Student: The target is the phosphocarrier protein NPr from Alphaproteobacteria.

Target sequence: MKKTLDIINRKGLHARASAKFVECVEQFDATAAVTRNGETVSGDSIMGLLMLEAAQGTSIVVTTHGPDGDALCEALEALLADRFGEGE

Starting minibinder sequence: SKSRPEKIIDIIKDVKEEVEENLPPTEAKRNLIKILDEGIKGTKEEPKKADKYAAIAEKNIKKYLKSLQ

Predicted complex (target, then binder):
Amino acid sequence: MKKTLDIINRKGLHARASAKFVECVEQFDATAAVTRNGETVSGDSIMGLLMLEAAQGTSIVVTTHGPDGDALCEALEALLADRFGEGE
Amino acid sequence: SKSRPEKIIDIIKDVKEEVEENLPPTEAKRNLIKILDEGIKGTKEEPKKADKYAAIAEKNIKKYLKSLQ
């Protein structure tokens, strides 16, 4: 499954948000590839996600594969829409 | 444009700043900060090993942030 997801939390895809992203990926029998500005990183790498420099107001393309790929993509969409649980 | 070692250094510095400014001063935090400083120094001195230092930093960042949940 492939979706363009908006970064809406104030701090963007910073260290703690990236850790929550990776934790979400680890809960599914699936993989995620994350692309921004032509750079693709693994969704299971905190350092990889940080290299995207995805600030508030930017977007990322998430591509998921595997038995739980669709469920993972929907969970990541919900996580980002919830601002990674950050309130702002 | 920045080289990959320079990007890795900047990311480790950003994590260090986030951790120092937003999280309580525990022994685990002090230990992480020491590891991040070593990663910055090592990457500056041995840029061809940048991915090795990034992997060490990532393992410890992940362990620390999971411990906060």

All structures and binding effects discussed here are predicted by computation rather than measured in a laboratory.

What does E18A+E58D do to the starting binder?

Tutor: This candidate is expected to be a stronger binder and becomes the baseline. Ala18 gives up the hydrogen bonds that Glu18 makes to the target's His14 and the backbone of Ala15 and Arg16. Asp58 keeps hydrogen bonds to target Ser45 and the Ile46 backbone and adds one to the Met47 backbone, though it no longer packs against Ile46. Since the mutations come together, neither can take the credit alone.

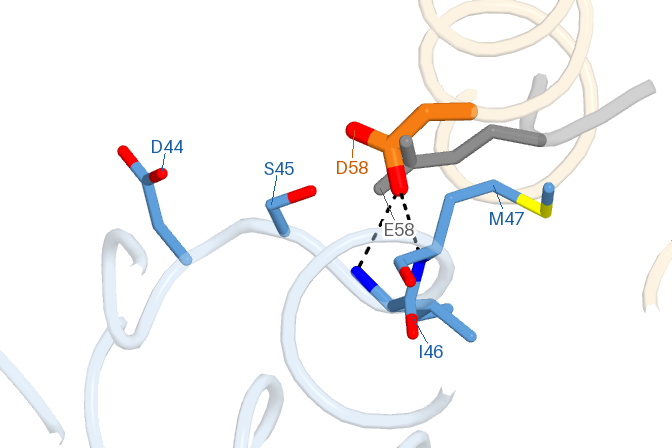
E58D beside target Ser45, Ile46 and Met47, with the old side chain gray, the new one orange and target residues blue. Here and below, any dashes link polar atoms that lie close in one sampled model; the description keeps to bonds found in a majority of the models.

Student: What about adding I11A+I12A+K52R?

Tutor: The prediction is a stronger binder, so all three carry forward. In the binder's first helix, Ala11 still rests against target Met47 and Leu50 but lacks the isoleucine's contact with Met51, while Ala12 now only grazes Met47. Neither side chain at position 52 steadily touches the target. Smaller side chains may let the helix settle better against this hydrophobic patch.

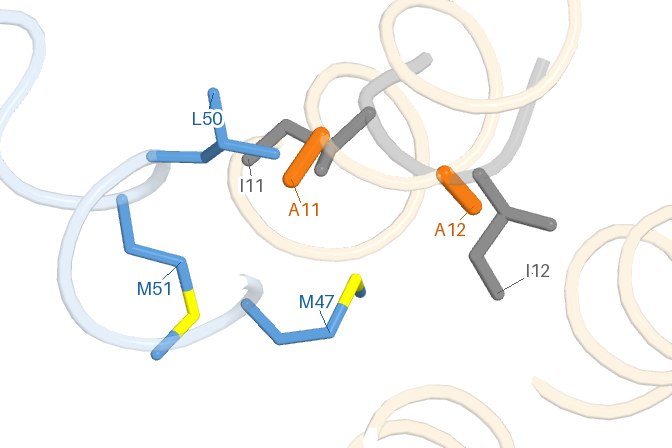
I11A+I12A with target Met47, Leu50 and Met51.

Student: How does A11V compare with that baseline?

Tutor: It is expected to be a much weaker binder. Val11 reaches target Met51 as well as Met47 and Leu50, but binder Lys2 loses its salt bridge to target Glu53, and binder Ala18 loses its backbone hydrogen bond to target Arg16. The extra bulk probably shifts the helix, so one added contact costs others.

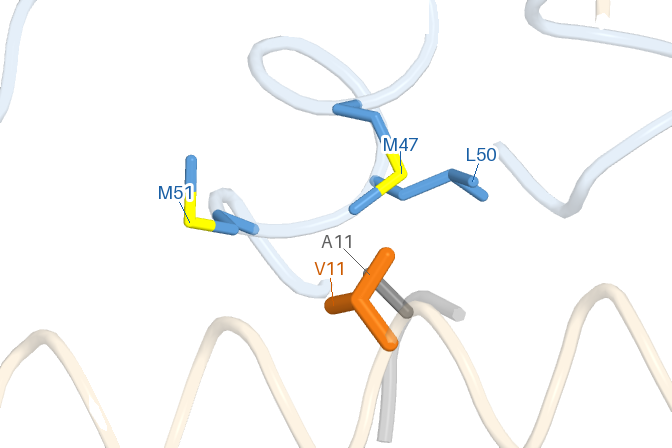
A11V with target Met47, Leu50 and Met51.

Student: And A54Y+D58H?

Tutor: Predicted binding is about the same, and the baseline stays. In the binder's third helix, His58 keeps the hydrogen bond to target Ser45 but loses those to the Ile46 and Met47 backbone. Where Ala54 hardly reaches the target, Tyr54 lies against its Met47, Gly48 and Met51 and hydrogen bonds to Ser45 and the Gly48 backbone. The gains and losses may cancel.

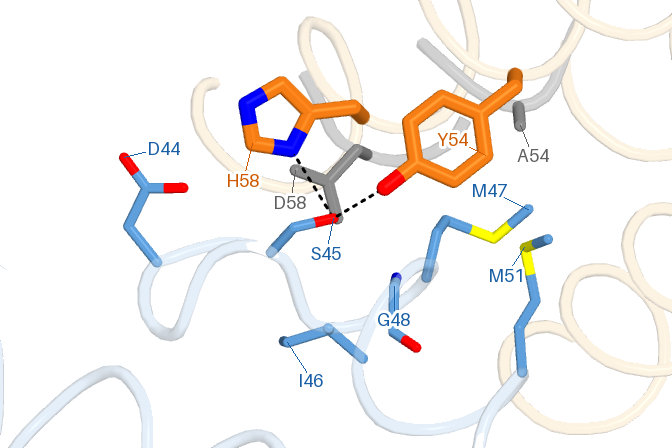
A54Y+D58H around target Ser45, Met47, Gly48 and Met51.

Student: What happens with K2R+D14P+V15E?

Tutor: A far weaker binder is expected, with no reliable bound arrangement to inspect. In the baseline, binder Lys2 pairs with target Glu53, binder Asp14 hydrogen bonds to the target's Ala15 backbone, and binder Val15 borders the hydrophobic patch. Proline could disrupt the first helix, and glutamate could put a charge in nonpolar surroundings, but their effects cannot be separated.

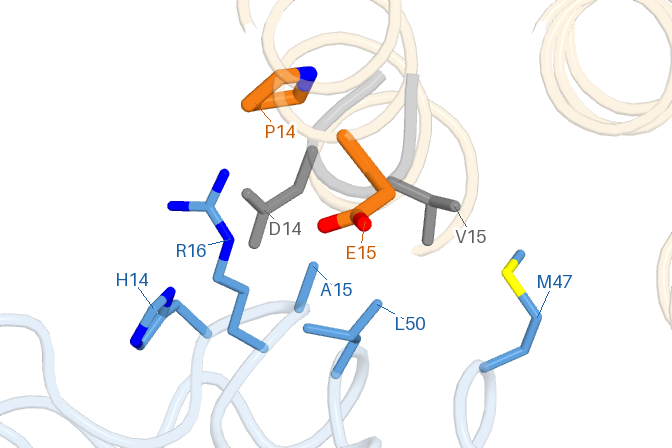
D14P+V15E laid onto the baseline pose, near target His14, Ala15, Met47 and Leu50.

Student: How does K2F+K7Y+D58S fare?

Tutor: It too is expected to be a much weaker binder, and its placement is uncertain. The binder loses the lysines that form salt bridges with target Glu53 and Glu39, along with the carboxylate that meets the backbone of target Ile46 and Met47. Any of these losses could matter.

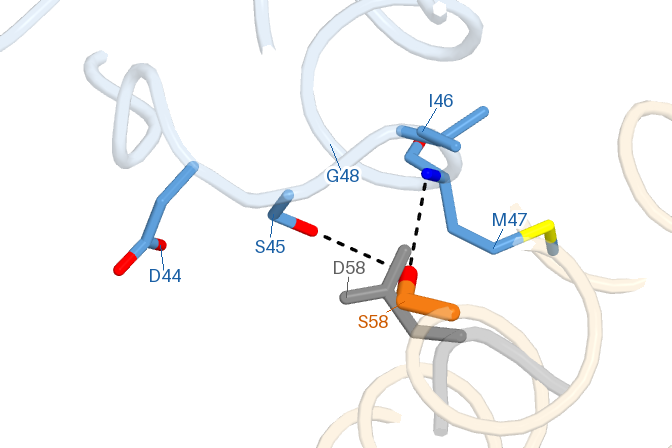
D58S near target Ser45, Ile46 and Met47.

Student: Does E21D change anything?

Tutor: Expected binding is essentially unchanged, so the baseline keeps Glu21. That residue forms a salt bridge with target Arg16, whereas the shorter Asp21 makes no lasting contact. This bridge seems to contribute little.

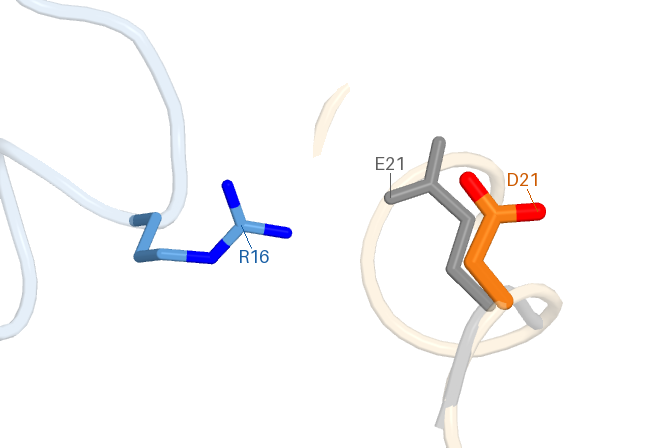
E21D with target Arg16.

Student: What does A11L do?

Tutor: The prediction is a far weaker binder. Ala11 fits against target Met47 and Leu50, but the leucine candidate has no dependable docked position. Together with the valine result, this suggests there is little spare room here.

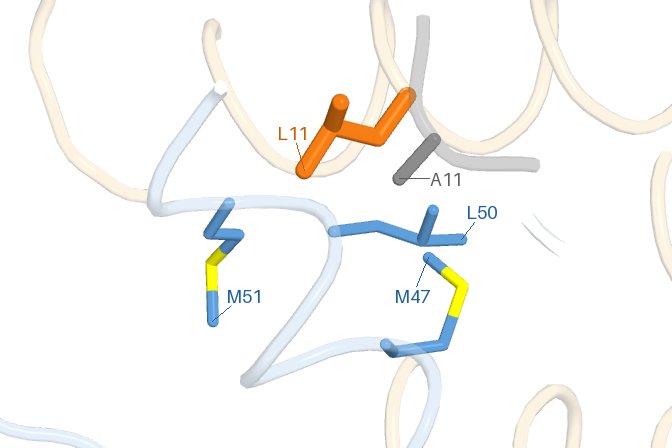
A11L with target Met47, Leu50 and Met51.

Student: And the pair A11V+Q69N?

Tutor: This candidate is also expected to be a much weaker binder. Val11 again adds contact with target Met51, while the same links to target Glu53 and Arg16 disappear. Binder position 69 has no steady contact before or after, and valine alone is enough to account for the drop.

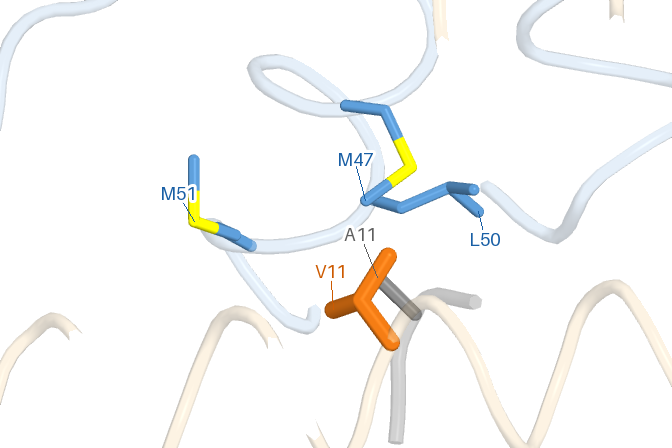
A11V beside target Met47, Leu50 and Met51.

Student: What is the effect of I8E?

Tutor: Binding is predicted to stay about level, and Ile8 remains in the baseline. Glu8 leans on target Met51 as isoleucine does, although binder Ala18 loses its hydrogen bond to target Arg16. Perhaps glutamate's methylene groups supply the packing while its charge stays in water.

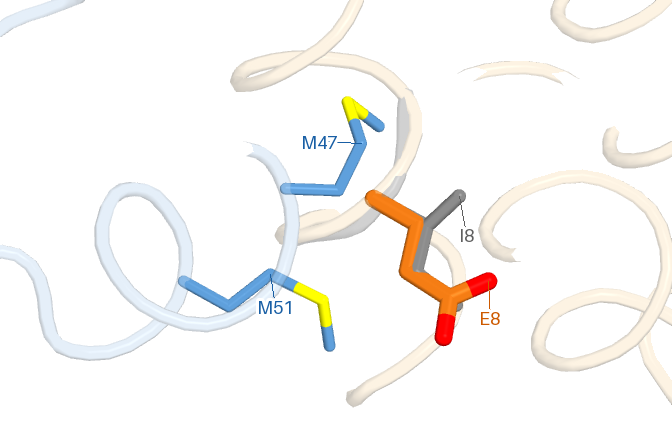
I8E with target Met47 and Met51.

Student: How about D14L+D58W?

Tutor: Expect a much weaker binder, with no trustworthy model of the complex. Both binder aspartates hydrogen bond to the target backbone, one at Ala15 and the other at Ile46 and Met47. Leucine and tryptophan side chains cannot accept such bonds, and tryptophan may also crowd the site.

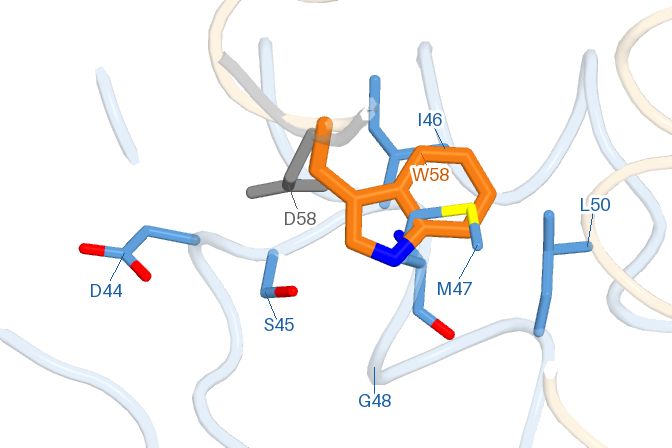
D58W laid onto the baseline pose, near target Ser45, Ile46, Met47 and Leu50.

Student: What about D58E on its own?

Tutor: It is expected to be a stronger binder and is the new baseline. Glu58 keeps the hydrogen bonds to target Ser45 and the Ile46 and Met47 backbone, and adds packing against Ile46. Those last two residues begin a target helix, where free backbone NH groups suit a carboxylate, and the longer side chain may fit more comfortably. This reversal hints that E18A drives the first candidate's gain, though the surrounding sequence differs.

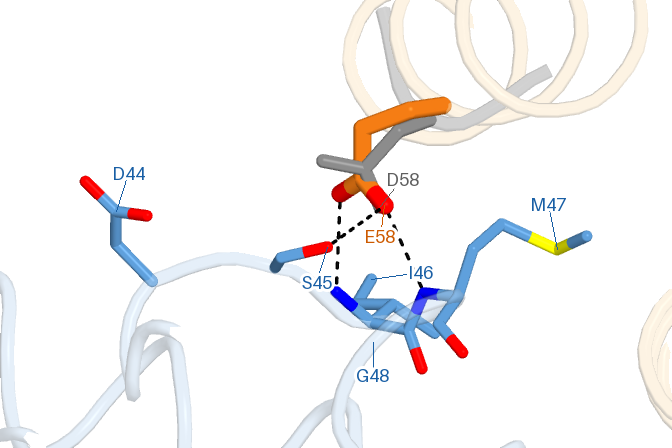
D58E with target Ser45, Ile46 and Met47.

Student: From there, what does K7L+E58R give?

Tutor: A far weaker binder is predicted, with no convincing bound position. Leu7 cannot form the lysine's salt bridge to target Glu39, and Arg58 would bring positive charge to the start of a target helix, which generally prefers negative charge. Either could be responsible.

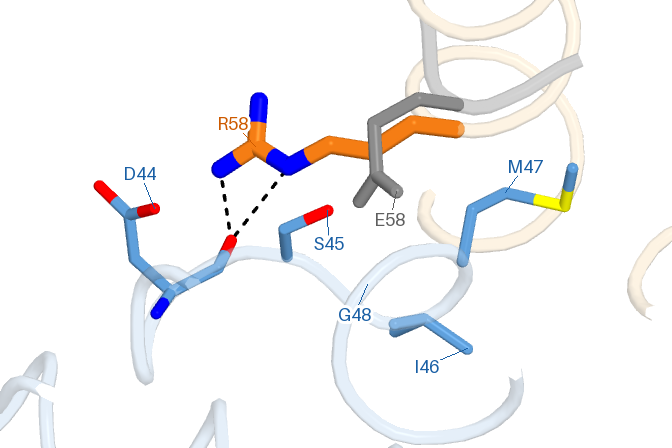
E58R near target Ser45, Ile46 and Met47.

Student: How does S1M+D14E+N22D compare?

Tutor: It is expected to bind about as well, and is not carried forward. Binder Asp14 lies against target His14 and Ala15, while Glu14 touches His14 and Leu50 and hydrogen bonds to the Ala15 backbone. Binder Asp22 turns a hydrogen bond with target Arg16 into a salt bridge, and position 1 stays out of steady contact. The new interactions bring no evident net benefit.

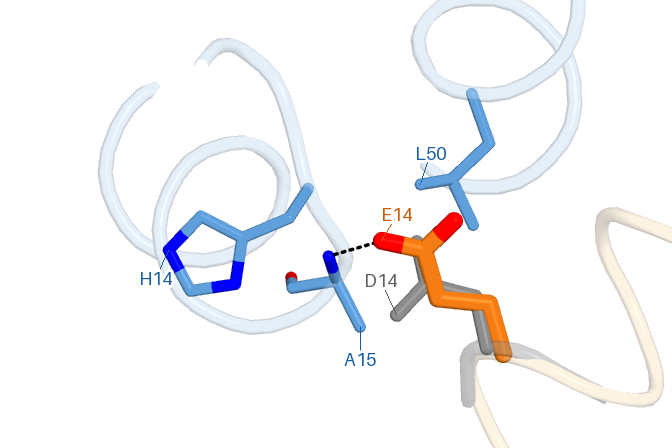
D14E with target His14, Ala15 and Leu50.

Student: And A12I+R52K+A55K?

Tutor: Predicted binding hardly moves, so the baseline holds. Binder Ile12 meets target Met47 more fully than alanine does, while binder Ala57 loses its contact with that methionine. Positions 52 and 55 make no steady target contact either way. Isoleucine appears tolerable at 12, which points toward I11A as the useful part of the earlier pair of alanines.

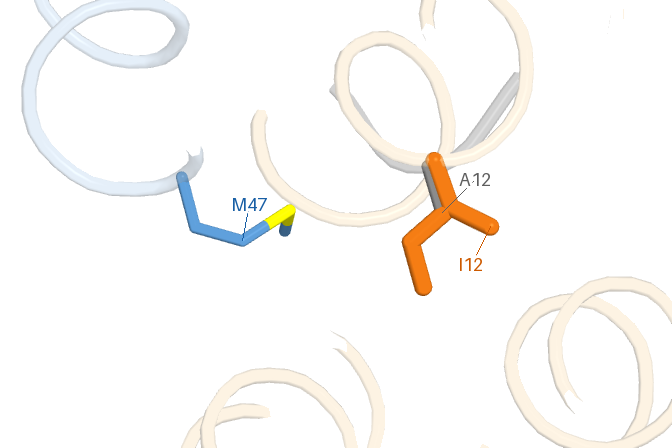
A12I with target Met47.

Student: What does A12F do?

Tutor: This candidate is expected to be a much weaker binder. Phe12 presses against target Met47, which alanine only brushes, and the interface rearranges. Binder Ile61 and Lys62 gain contact with target Ile46, but binder Asp14, Glu21 and Ala57 lose touch with target His14, Arg16 and Met47, respectively. The ring may be too bulky for the helices to sit as before.

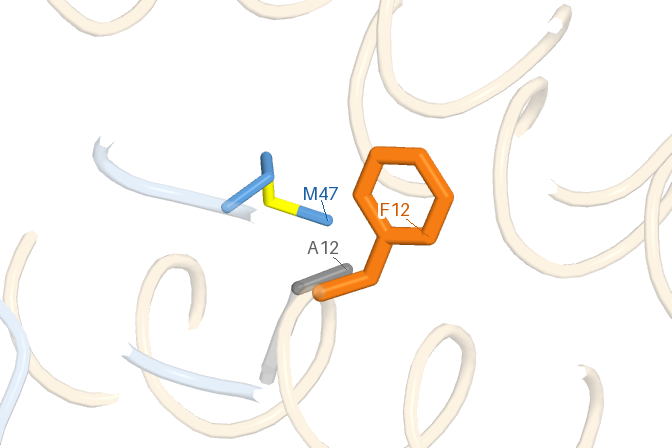
A12F with target Met47.

Student: What comes of D14Y+I61M?

Tutor: A much weaker binder is the expectation. Tyr14 loses the aspartate's contact with target His14 and only skims Ala15, and binder Glu21 loses its bridge to target Arg16. Met61 keeps the isoleucine's contact with target Met47 and adds Ile46. A poorer fit at position 14 is plausible, but neither mutation is tested alone.

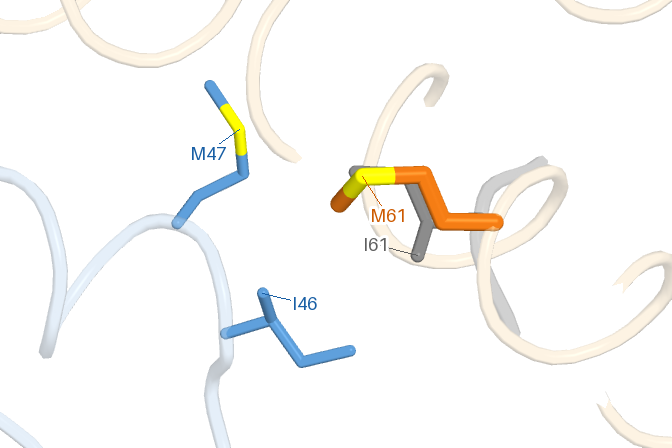
I61M with target Ile46 and Met47.

Student: How about A12M+A54W+L65M?

Tutor: It is predicted to be a far weaker binder. All three positions go from glancing contact to fuller packing: Met12 against target Met47, Trp54 against target Met47 and Met51, and Met65 against target Ile46. However, binder Glu58 loses both its packing and its backbone hydrogen bond with target Ile46. The added bulk may push that glutamate out of place.

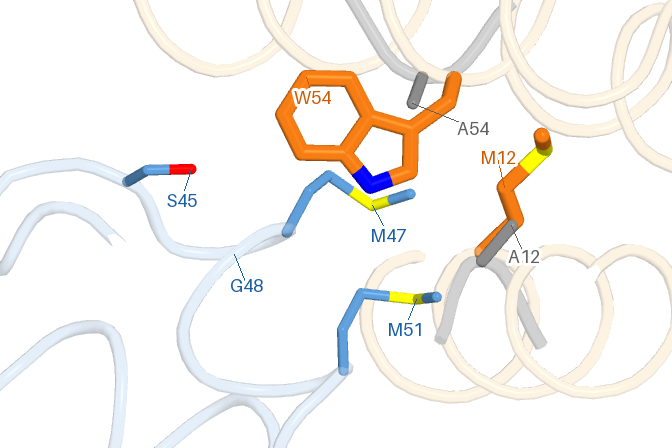
A12M+A54W around target Ser45, Met47, Gly48 and Met51.

Student: And A11V+D14E+E58N?

Tutor: Again, a much weaker binder is expected. Val11 adds contact with target Met51, and Glu14 trades packing for a hydrogen bond to the target's Ala15 backbone. Asn58 bonds to the backbone of target Asp44 and Ile46 but loses the hydrogen bonds to Ser45 and Met47. The salt bridges from binder Lys2 and Lys7 also go. Valine is harmful alone in an earlier candidate, so the asparagine's share is unclear.

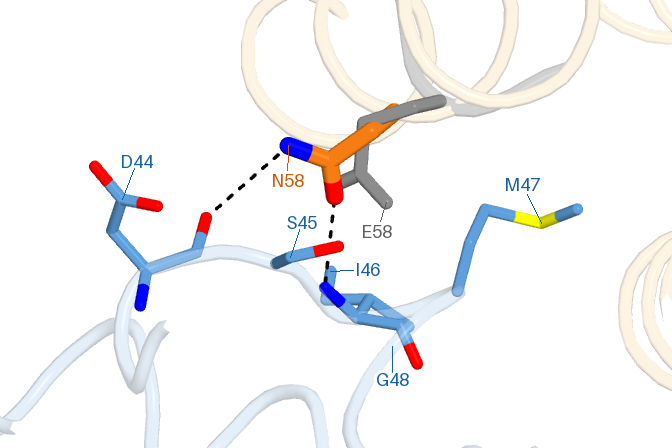
E58N with target Asp44, Ser45, Ile46 and Met47.

Student: Which candidate is best overall?

Tutor: The baseline reached with D58E, which is expected to be a much stronger binder than the start and has a confidently predicted interface. Its net mutations are I11A+I12A+E18A+K52R, since position 58 returns to glutamate.

Final sequence: SKSRPEKIIDAAKDVKEAVEENLPPTEAKRNLIKILDEGIKGTKEEPKKADRYAAIAEKNIKKYLKSLQ

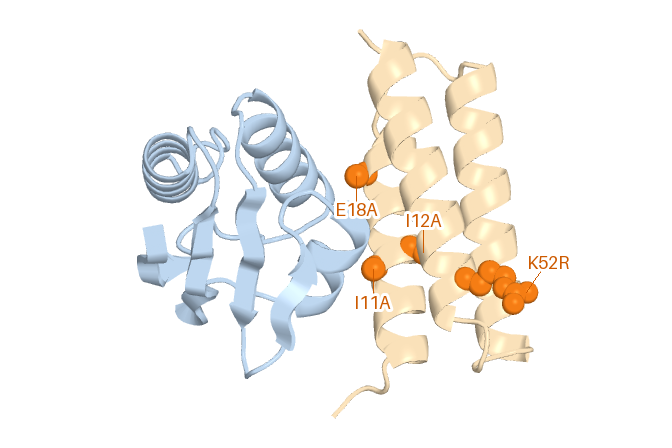
The whole final complex, with the target pale blue, the binder pale orange and side chains that differ from the start as orange spheres.

Student: So what does this target want from a binder?

Tutor: The predictions favor a close fit around the target's Met47, Leu50 and Met51, supplied by binder Ile8, Ala11, Ala57 and Ile61. Position 11 does best as alanine, position 12 accepts alanine or isoleucine, and position 8 tolerates glutamate. At binder position 58 they favor glutamate, which meets target Ser45 and the backbone of Ile46 and Met47. Aspartate ranks lower, and histidine matches aspartate when accompanied by binder Tyr54.

Around that center, the favored candidates keep an acidic residue at binder position 14, near target His14 and Ala15, and alanine at 18, near target Arg16. Binder Lys2, Lys7 and Lys62 pair with target Glu53, Glu39 and Glu26, respectively, although their individual value is untested.

The predictions argue most directly against valine or leucine at 11 and phenylalanine at 12. Combined mutations also caution against proline or large hydrophobic residues at 14, and serine, asparagine, tryptophan or arginine at 58. Extra hydrophobic contact tends not to pay when it displaces the surrounding polar interactions.